The target is a bacterial dTDP-4-dehydrorhamnose 3,5-epimerase, an enzyme of rhamnose biosynthesis. The site is a patch of strands and an adjoining acidic loop, and the binder is a nanobody, numbered sequentially along its chain. Everything said here about structures and binding comes from computation rather than measurement.

Target sequence: MGDIMDFEVSTLLKHNDHRGYLVEFLKAADLQDHNKQFGQIYYVTFNQKDIIRGNHYHKLTEEWFGVLFGSLQVVLQDVNTNERKIFELHSSEDEFIRLRIGKEIAHAFKCLGESAILLDYANKEYDYGDTDRFPYILLEE

Starting nanobody: QVQLVESGGGLVQPGRSLRLSCAASGYDVEYSGMAWYRQAPGKQRELVASILVSGRTKYADSVKGRFTISRDNGKNTVYLQMNSLKPEDTAVYYCNVYGSDYWGQGTQVTVSS

The predicted pose of the binder on its target:
Amino acid sequence: MGDIMDFEVSTLLKHNDHRGYLVEFLKAADLQDHNKQFGQIYYVTFNQKDIIRGNHYHKLTEEWFGVLFGSLQVVLQDVNTNERKIFELHSSEDEFIRLRIGKEIAHAFKCLGESAILLDYANKEYDYGDTDRFPYILLEE
Amino acid sequence: QVQLVESGGGLVQPGRSLRLSCAASGYDVEYSGMAWYRQAPGKQRELVASILVSGRTKYADSVKGRFTISRDNGKNTVYLQMNSLKPEDTAVYYCNVYGSDYWGQGTQVTVSS
């Protein structure tokens, strides 16, 4: 996909009942064959308004994000074309939004409310000896 | 900087139509929910219509069947088609990124004989 920015926004069903809801965040069927080997799941918290996380891109890693609680501003930029996208993800919406971010797409997240929780699946384990993280400032405090 | 600019308001007779536009810059309307609100003099701002990321729409009961919200991602613009206008629809109409403090300046709609 030559010049097309490598990210994807998917709307996922919230399966509601009287206890709350369930979301099938990521299934093997959602992945291309080269992504079928398990990588790493983690989540990160934001503990006050305007806290920023990210400000980097990856050369080898793809990630799938979802906001479990709260609301985040998202800024994406293709490091090769400089194309930029700015939008928001809100856990309170009727639909659950999953954001896939591909290689060489810089990304940053800013907390819009008092707190937030961001779920992340990466298709590679984090390697503390070779992090695959390249600083790229999109948002400054 | 994020900017939302509403247009298309005006003075019209009851039963006529207007189409409001909300042009966005510094923000991509495709990937977030968008909404129209209105505020009549002396009243609180109320939700009129919203459009979800998926394209599903919601409407206040008072406008169902008469108003249609839509989105043109290529123009980065959100619309409110208002048909069969009534004097009760008189208000300043505001575009909003759903769940945020991003608001336009508003556009006046006045429905009067």

At the outset, the binder's CDR1 lies against the target's strands, around F7, V9 and K85 to E88. CDR2 meets target T11, I97, D94 and E95, while CDR3 reaches E88, H90 and E93. Each mutant is built from, and compared with, the best design so far, called the working design. Replacements always refer to the binder.

We begin with Y31R+G99N. In CDR1, Y31 rests against target F7, V9, K85 and F87; in CDR3, G99 only grazes H90. In the prediction, the pair appears to impair binding severely. No reliable pose emerges. Arginine is probably a poor substitute for a ring on this largely nonpolar patch, but the two effects cannot be separated.

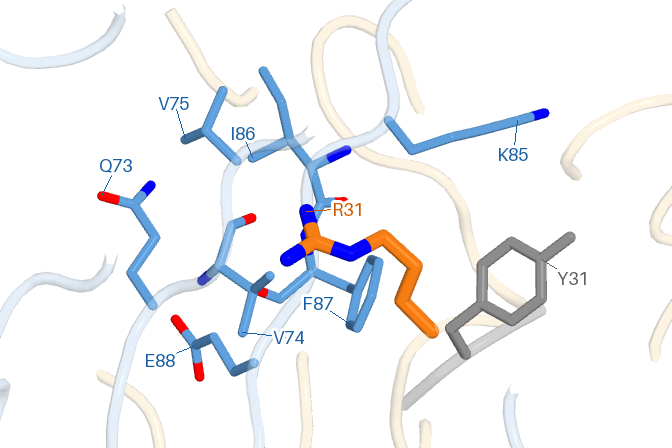
Y31R laid onto the earlier pose near target K85, F87 and E88, with the old side chain gray, the new one orange and target residues blue. The close-ups each come from a single predicted structure, whose polar contacts are dashed; the text goes by what most predictions agree on, which may be fewer bonds.

S54R+R56N alters CDR2. S54 sits against target T11 and hydrogen-bonds to E95 through both backbone and side chain, while R56 brushes E95. The mutant is predicted to associate far less readily than the working design, and its placement is uncertain. Arginine might complement a glutamate, but may be too large for the serine's place.

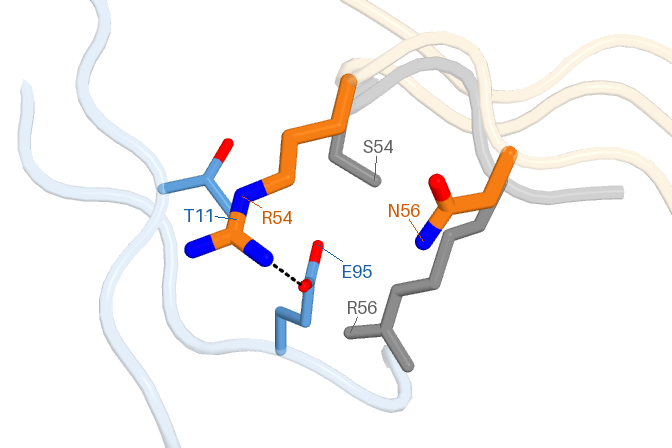
S54R+R56N with target T11 and E95.

Y98V+G99N alters CDR3, where Y98 contacts target E93 and makes a backbone hydrogen bond to H90, which G99 grazes. The pair is predicted to make a better binder, and becomes the working design. V98 keeps only faint contact, but N99 lies against H90 and hydrogen-bonds to S92, and binder Y102 gains a hydrogen bond to E88. The asparagine's amide plausibly helps, though its contribution is not isolated. Its presence here also points suspicion at Y31R in the first mutant.

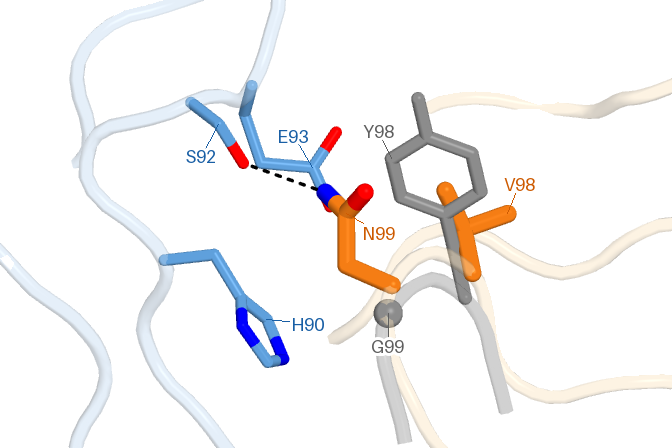
Y98V+G99N with target H90, S92 and E93.

Next is D28L+S54T. D28, in CDR1, lies against target K85 and hydrogen-bonds to the backbone of I86 through its own backbone and side chain; S54 holds E95. Modelled binding appears much weaker, with no dependable pose. Leucine cannot make aspartate's side-chain bond, and threonine's extra methyl may crowd the CDR2 contact.

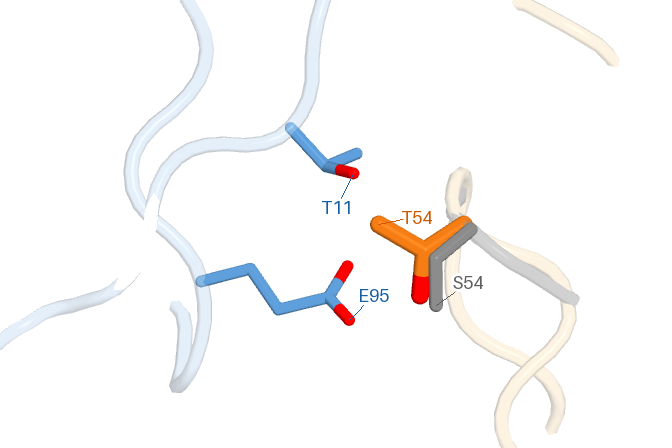
S54T laid onto the earlier pose beside target T11 and E95.

In Y31W+Y102L, the first tyrosine covers target F7, V9 and F87, and the second hydrogen-bonds to E88. The mutant is expected to associate far less readily, and finds no settled position. The larger indole may not fit, and leucine gives up a hydrogen bond; either could matter.

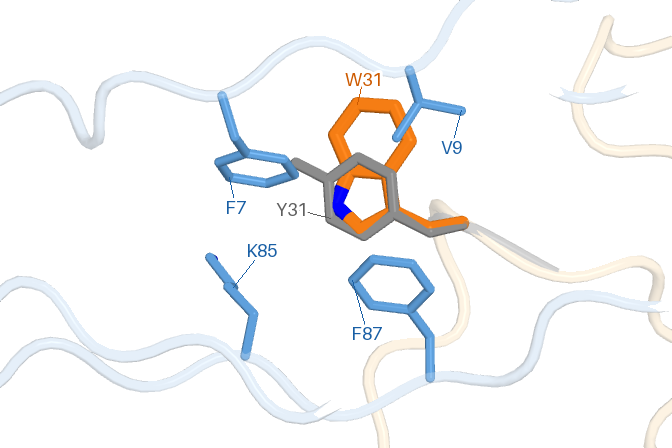
Y31W with target F7, V9, K85 and F87.

D28Y+S54E replaces the residues bonded to target I86 and E95. It is predicted to leave a much poorer binder, without a credible pose. Tyrosine is far bulkier than aspartate, and the new glutamate would bring negative charge up to E95.

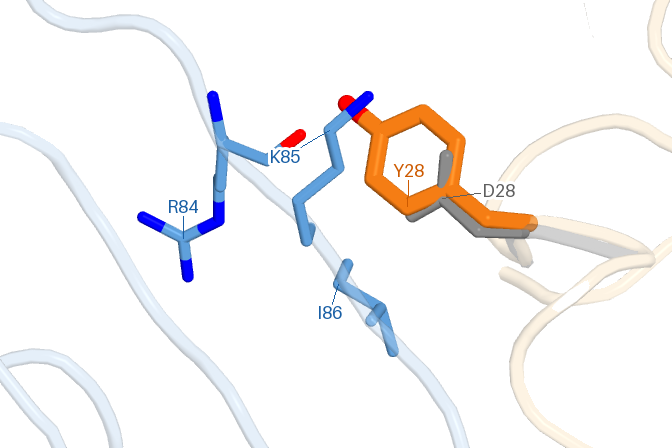
D28Y laid onto the earlier pose beside target R84, K85 and I86.

Y31H+S32A changes the ring over target F7, V9 and F87, along with a serine now only skimming F87 and E88. Computed binding appears greatly impaired, and the complex is poorly defined. Histidine, smaller and more polar than tyrosine, may cover the nonpolar patch less well, though the alanine could contribute.

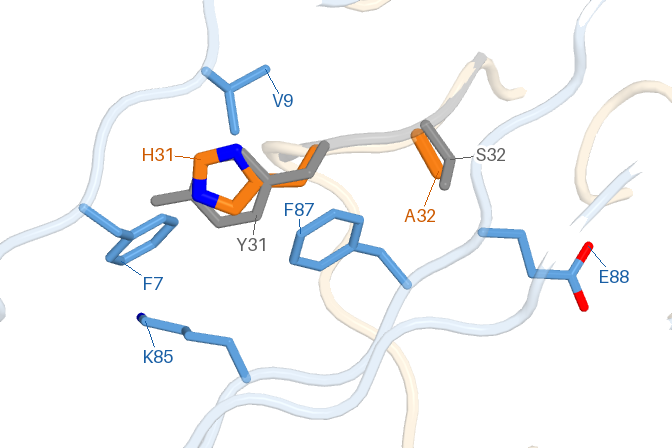
Y31H+S32A laid onto the earlier pose near target F7, V9, F87 and E88.

D28L+G33K pairs the aspartate at target K85 and I86 with a CDR1 glycine that scarcely reaches E93. Predicted association falls far below that of the working design, and no trustworthy pose results. The aspartate's side-chain bond is again unavailable, and a lysine may not fit where glycine stood.

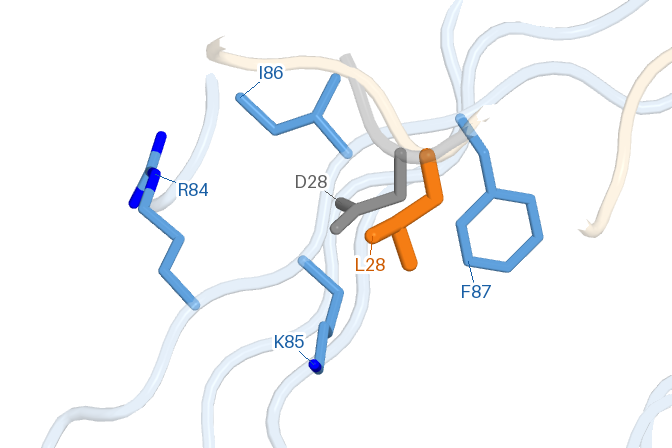
D28L with target R84, K85, I86 and F87.

In D28M+V98N, the aspartate bonded to target I86 changes together with the valine lightly touching H90 and E93. The prediction is a much poorer binder. Here there is a pose to inspect: M28 keeps the K85 contact and the backbone pairing with I86, but lacks the side-chain bond, and N98 makes only glancing contacts. Binder Y27 also loses a hydrogen bond to the E88 backbone, and N99 no longer lies against H90. Backbone pairing alone may be too little at position 28, although N98 could share responsibility.

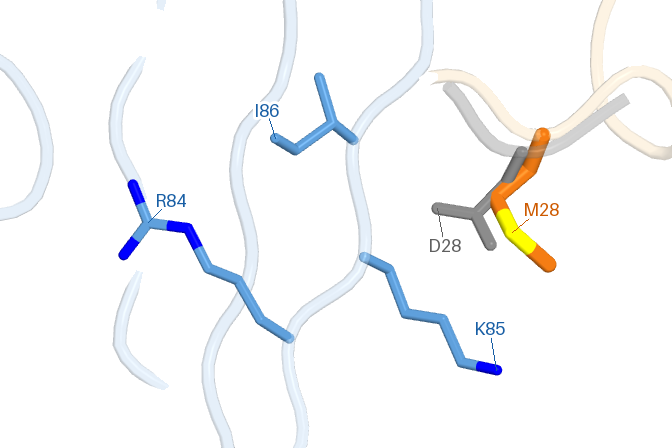
D28M with target R84, K85 and I86.

S54D changes only the serine that touches target T11 and bonds to E95. In the model it appears to impair binding severely, leaving no reliable pose. Aspartate probably repels E95 and cannot replace the hydroxyl as a hydrogen-bond donor.

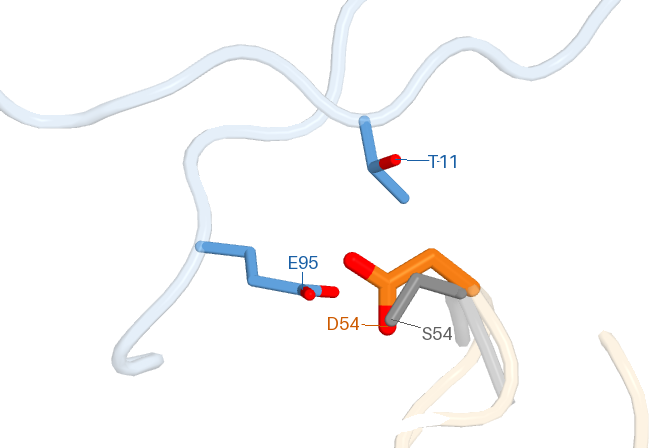
S54D laid onto the earlier pose beside target T11 and E95.

S54L puts a nonpolar side chain at the same contact with T11 and E95. This mutant is predicted to associate far less readily, and it too lacks a convincing pose. Repulsion therefore cannot be the whole explanation. A need for a small, unbranched hydrogen-bond donor would fit all the replacements at position 54.

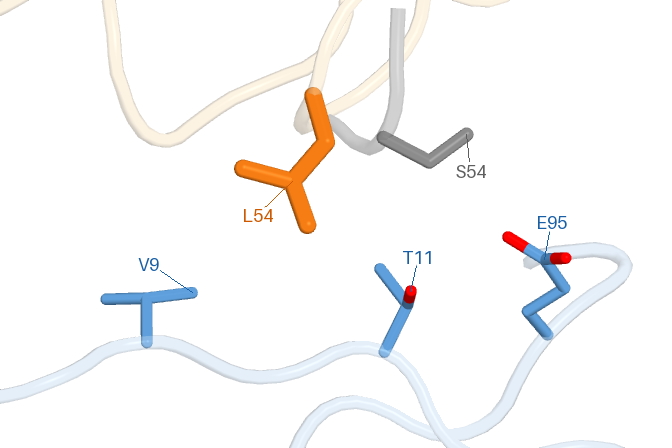
S54L with target V9, T11 and E95.

S32K+N99A replaces the serine skimming target F87 and E88, and the asparagine that meets H90 and bonds to S92. The expected result is a much poorer binder, with no clear placement. Alanine cannot keep the S92 bond, and lysine's charge may be unwelcome against F87 despite the nearby E88.

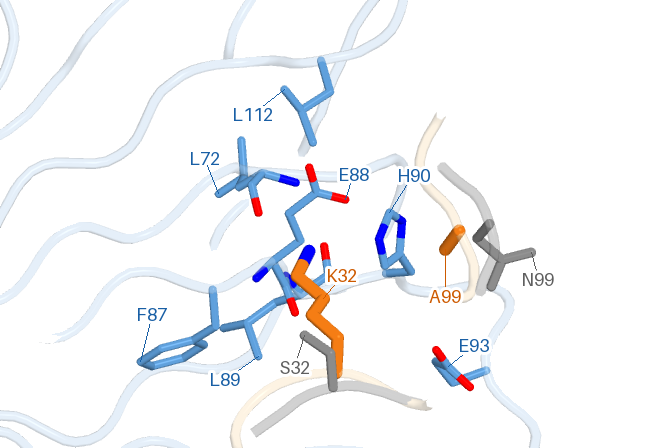
S32K+N99A laid onto the earlier pose near target F87, E88, H90 and E93.

S32L+G33A changes neighbours with only marginal contacts, the serine at target F87 and E88 and the glycine at E93. In the prediction, the pair appears to improve binding, and it is carried forward. L32 now nestles against F87 and E88, while A33 stays marginal. Binder Y27 gains contact with I86 and trades its bond to the E88 backbone for one to the side chain, and Y102 loses its bond to E88. Leucine probably fills nonpolar space beside F87, but alanine may also help by stiffening the loop.

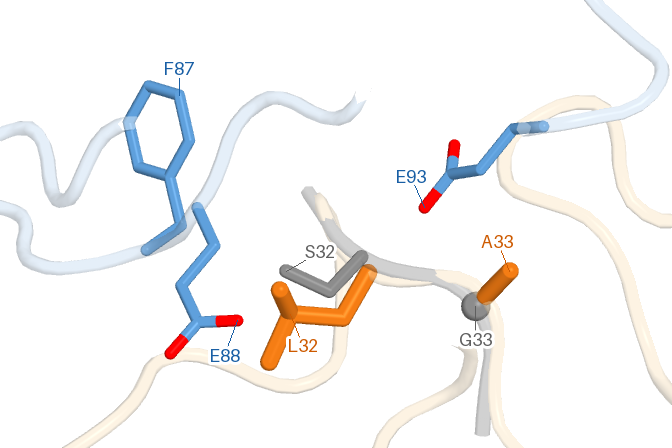
S32L+G33A with target F87, E88 and E93.

Y102L replaces a CDR3 tyrosine that by now hardly reaches target E88. The mutant is predicted to associate more readily, and becomes the working design. L102 makes no lasting target contact, so the contacts do not explain the gain. The result casts suspicion on the tryptophan in Y31W+Y102L, though Y102 still had its hydrogen bond in that background.

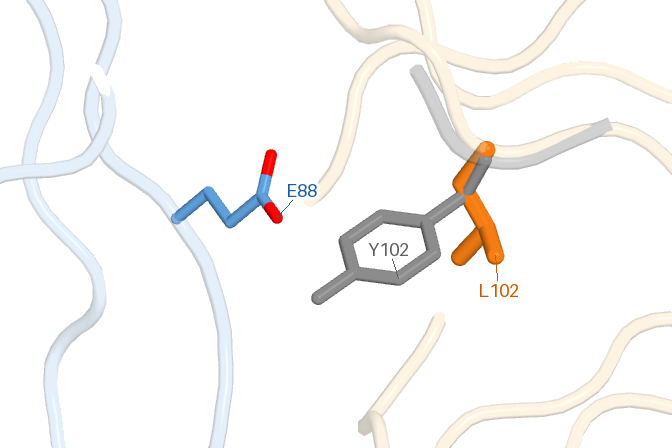
Y102L with target E88.

D28G+Y31W alters the aspartate bonded to target I86 and the tyrosine over F7, V9 and F87. It is predicted to leave a far poorer binder, with no dependable pose. Glycine removes the side-chain bond and may loosen CDR1, while tryptophan may again be too large.

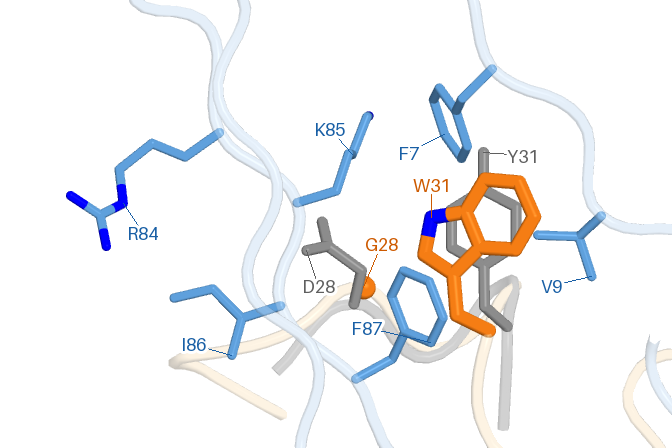
D28G+Y31W laid onto the earlier pose near target F7, V9, K85, I86 and F87.

Y27W+D28Y changes adjacent CDR1 residues. Y27 lies against target Q73, I86, F87 and E88 and hydrogen-bonds to Q73 and E88, while D28 holds I86. Modelled binding appears severely impaired, and the pose is unresolved. Both replacements add bulk and remove hydrogen-bonding groups, so either could be responsible.

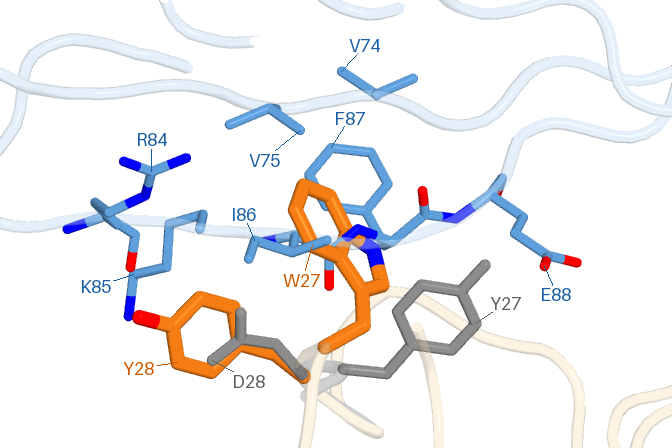
Y27W+D28Y laid onto the earlier pose near target K85, I86, F87 and E88.

The best design overall thus carries S32L+G33A+Y98V+G99N+Y102L. It is predicted to bind far better than the starting nanobody, with a confidently modelled interface.

Final nanobody: QVQLVESGGGLVQPGRSLRLSCAASGYDVEYLAMAWYRQAPGKQRELVASILVSGRTKYADSVKGRFTISRDNGKNTVYLQMNSLKPEDTAVYYCNVVNSDLWGQGTQVTVSS

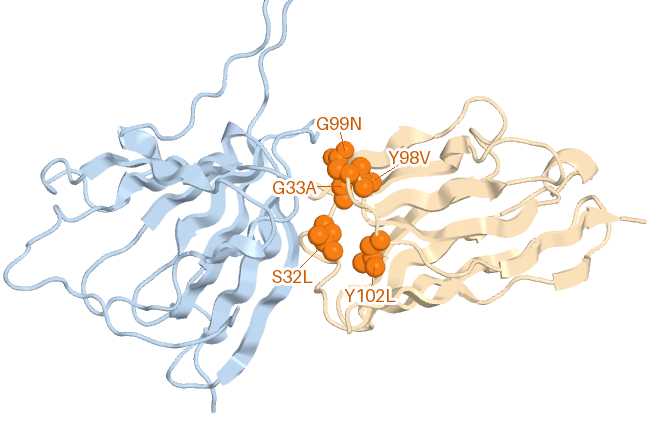
The final complex, with the target pale blue, the binder pale orange and side chains that differ from the start as orange spheres.

What does this target want? The predictions favor a CDR1 fitted closely to its strands: Y27 bonding to Q73 and E88, D28 gripping the I86 backbone, Y31 covering F7, V9 and F87, and a nonpolar L32 against F87. In CDR2 they strongly favor serine at 54, bonded to target E95. Around it, the binder retains L52 against E95, V53 against T11 and I97, and K58 in a salt bridge with D94, none of them varied. In CDR3 they favor an asparagine at 99 reaching H90 and S92, and tyrosine is not needed at 98 or 102.

The predictions argue against acidic or bulky side chains at 54, lysine at 32 or 33, and replacing Y27, D28 or Y31, although these CDR1 lessons all come from paired replacements. The modelled gains come instead from reworking lightly engaged positions while keeping the CDR1 and CDR2 anchors in place.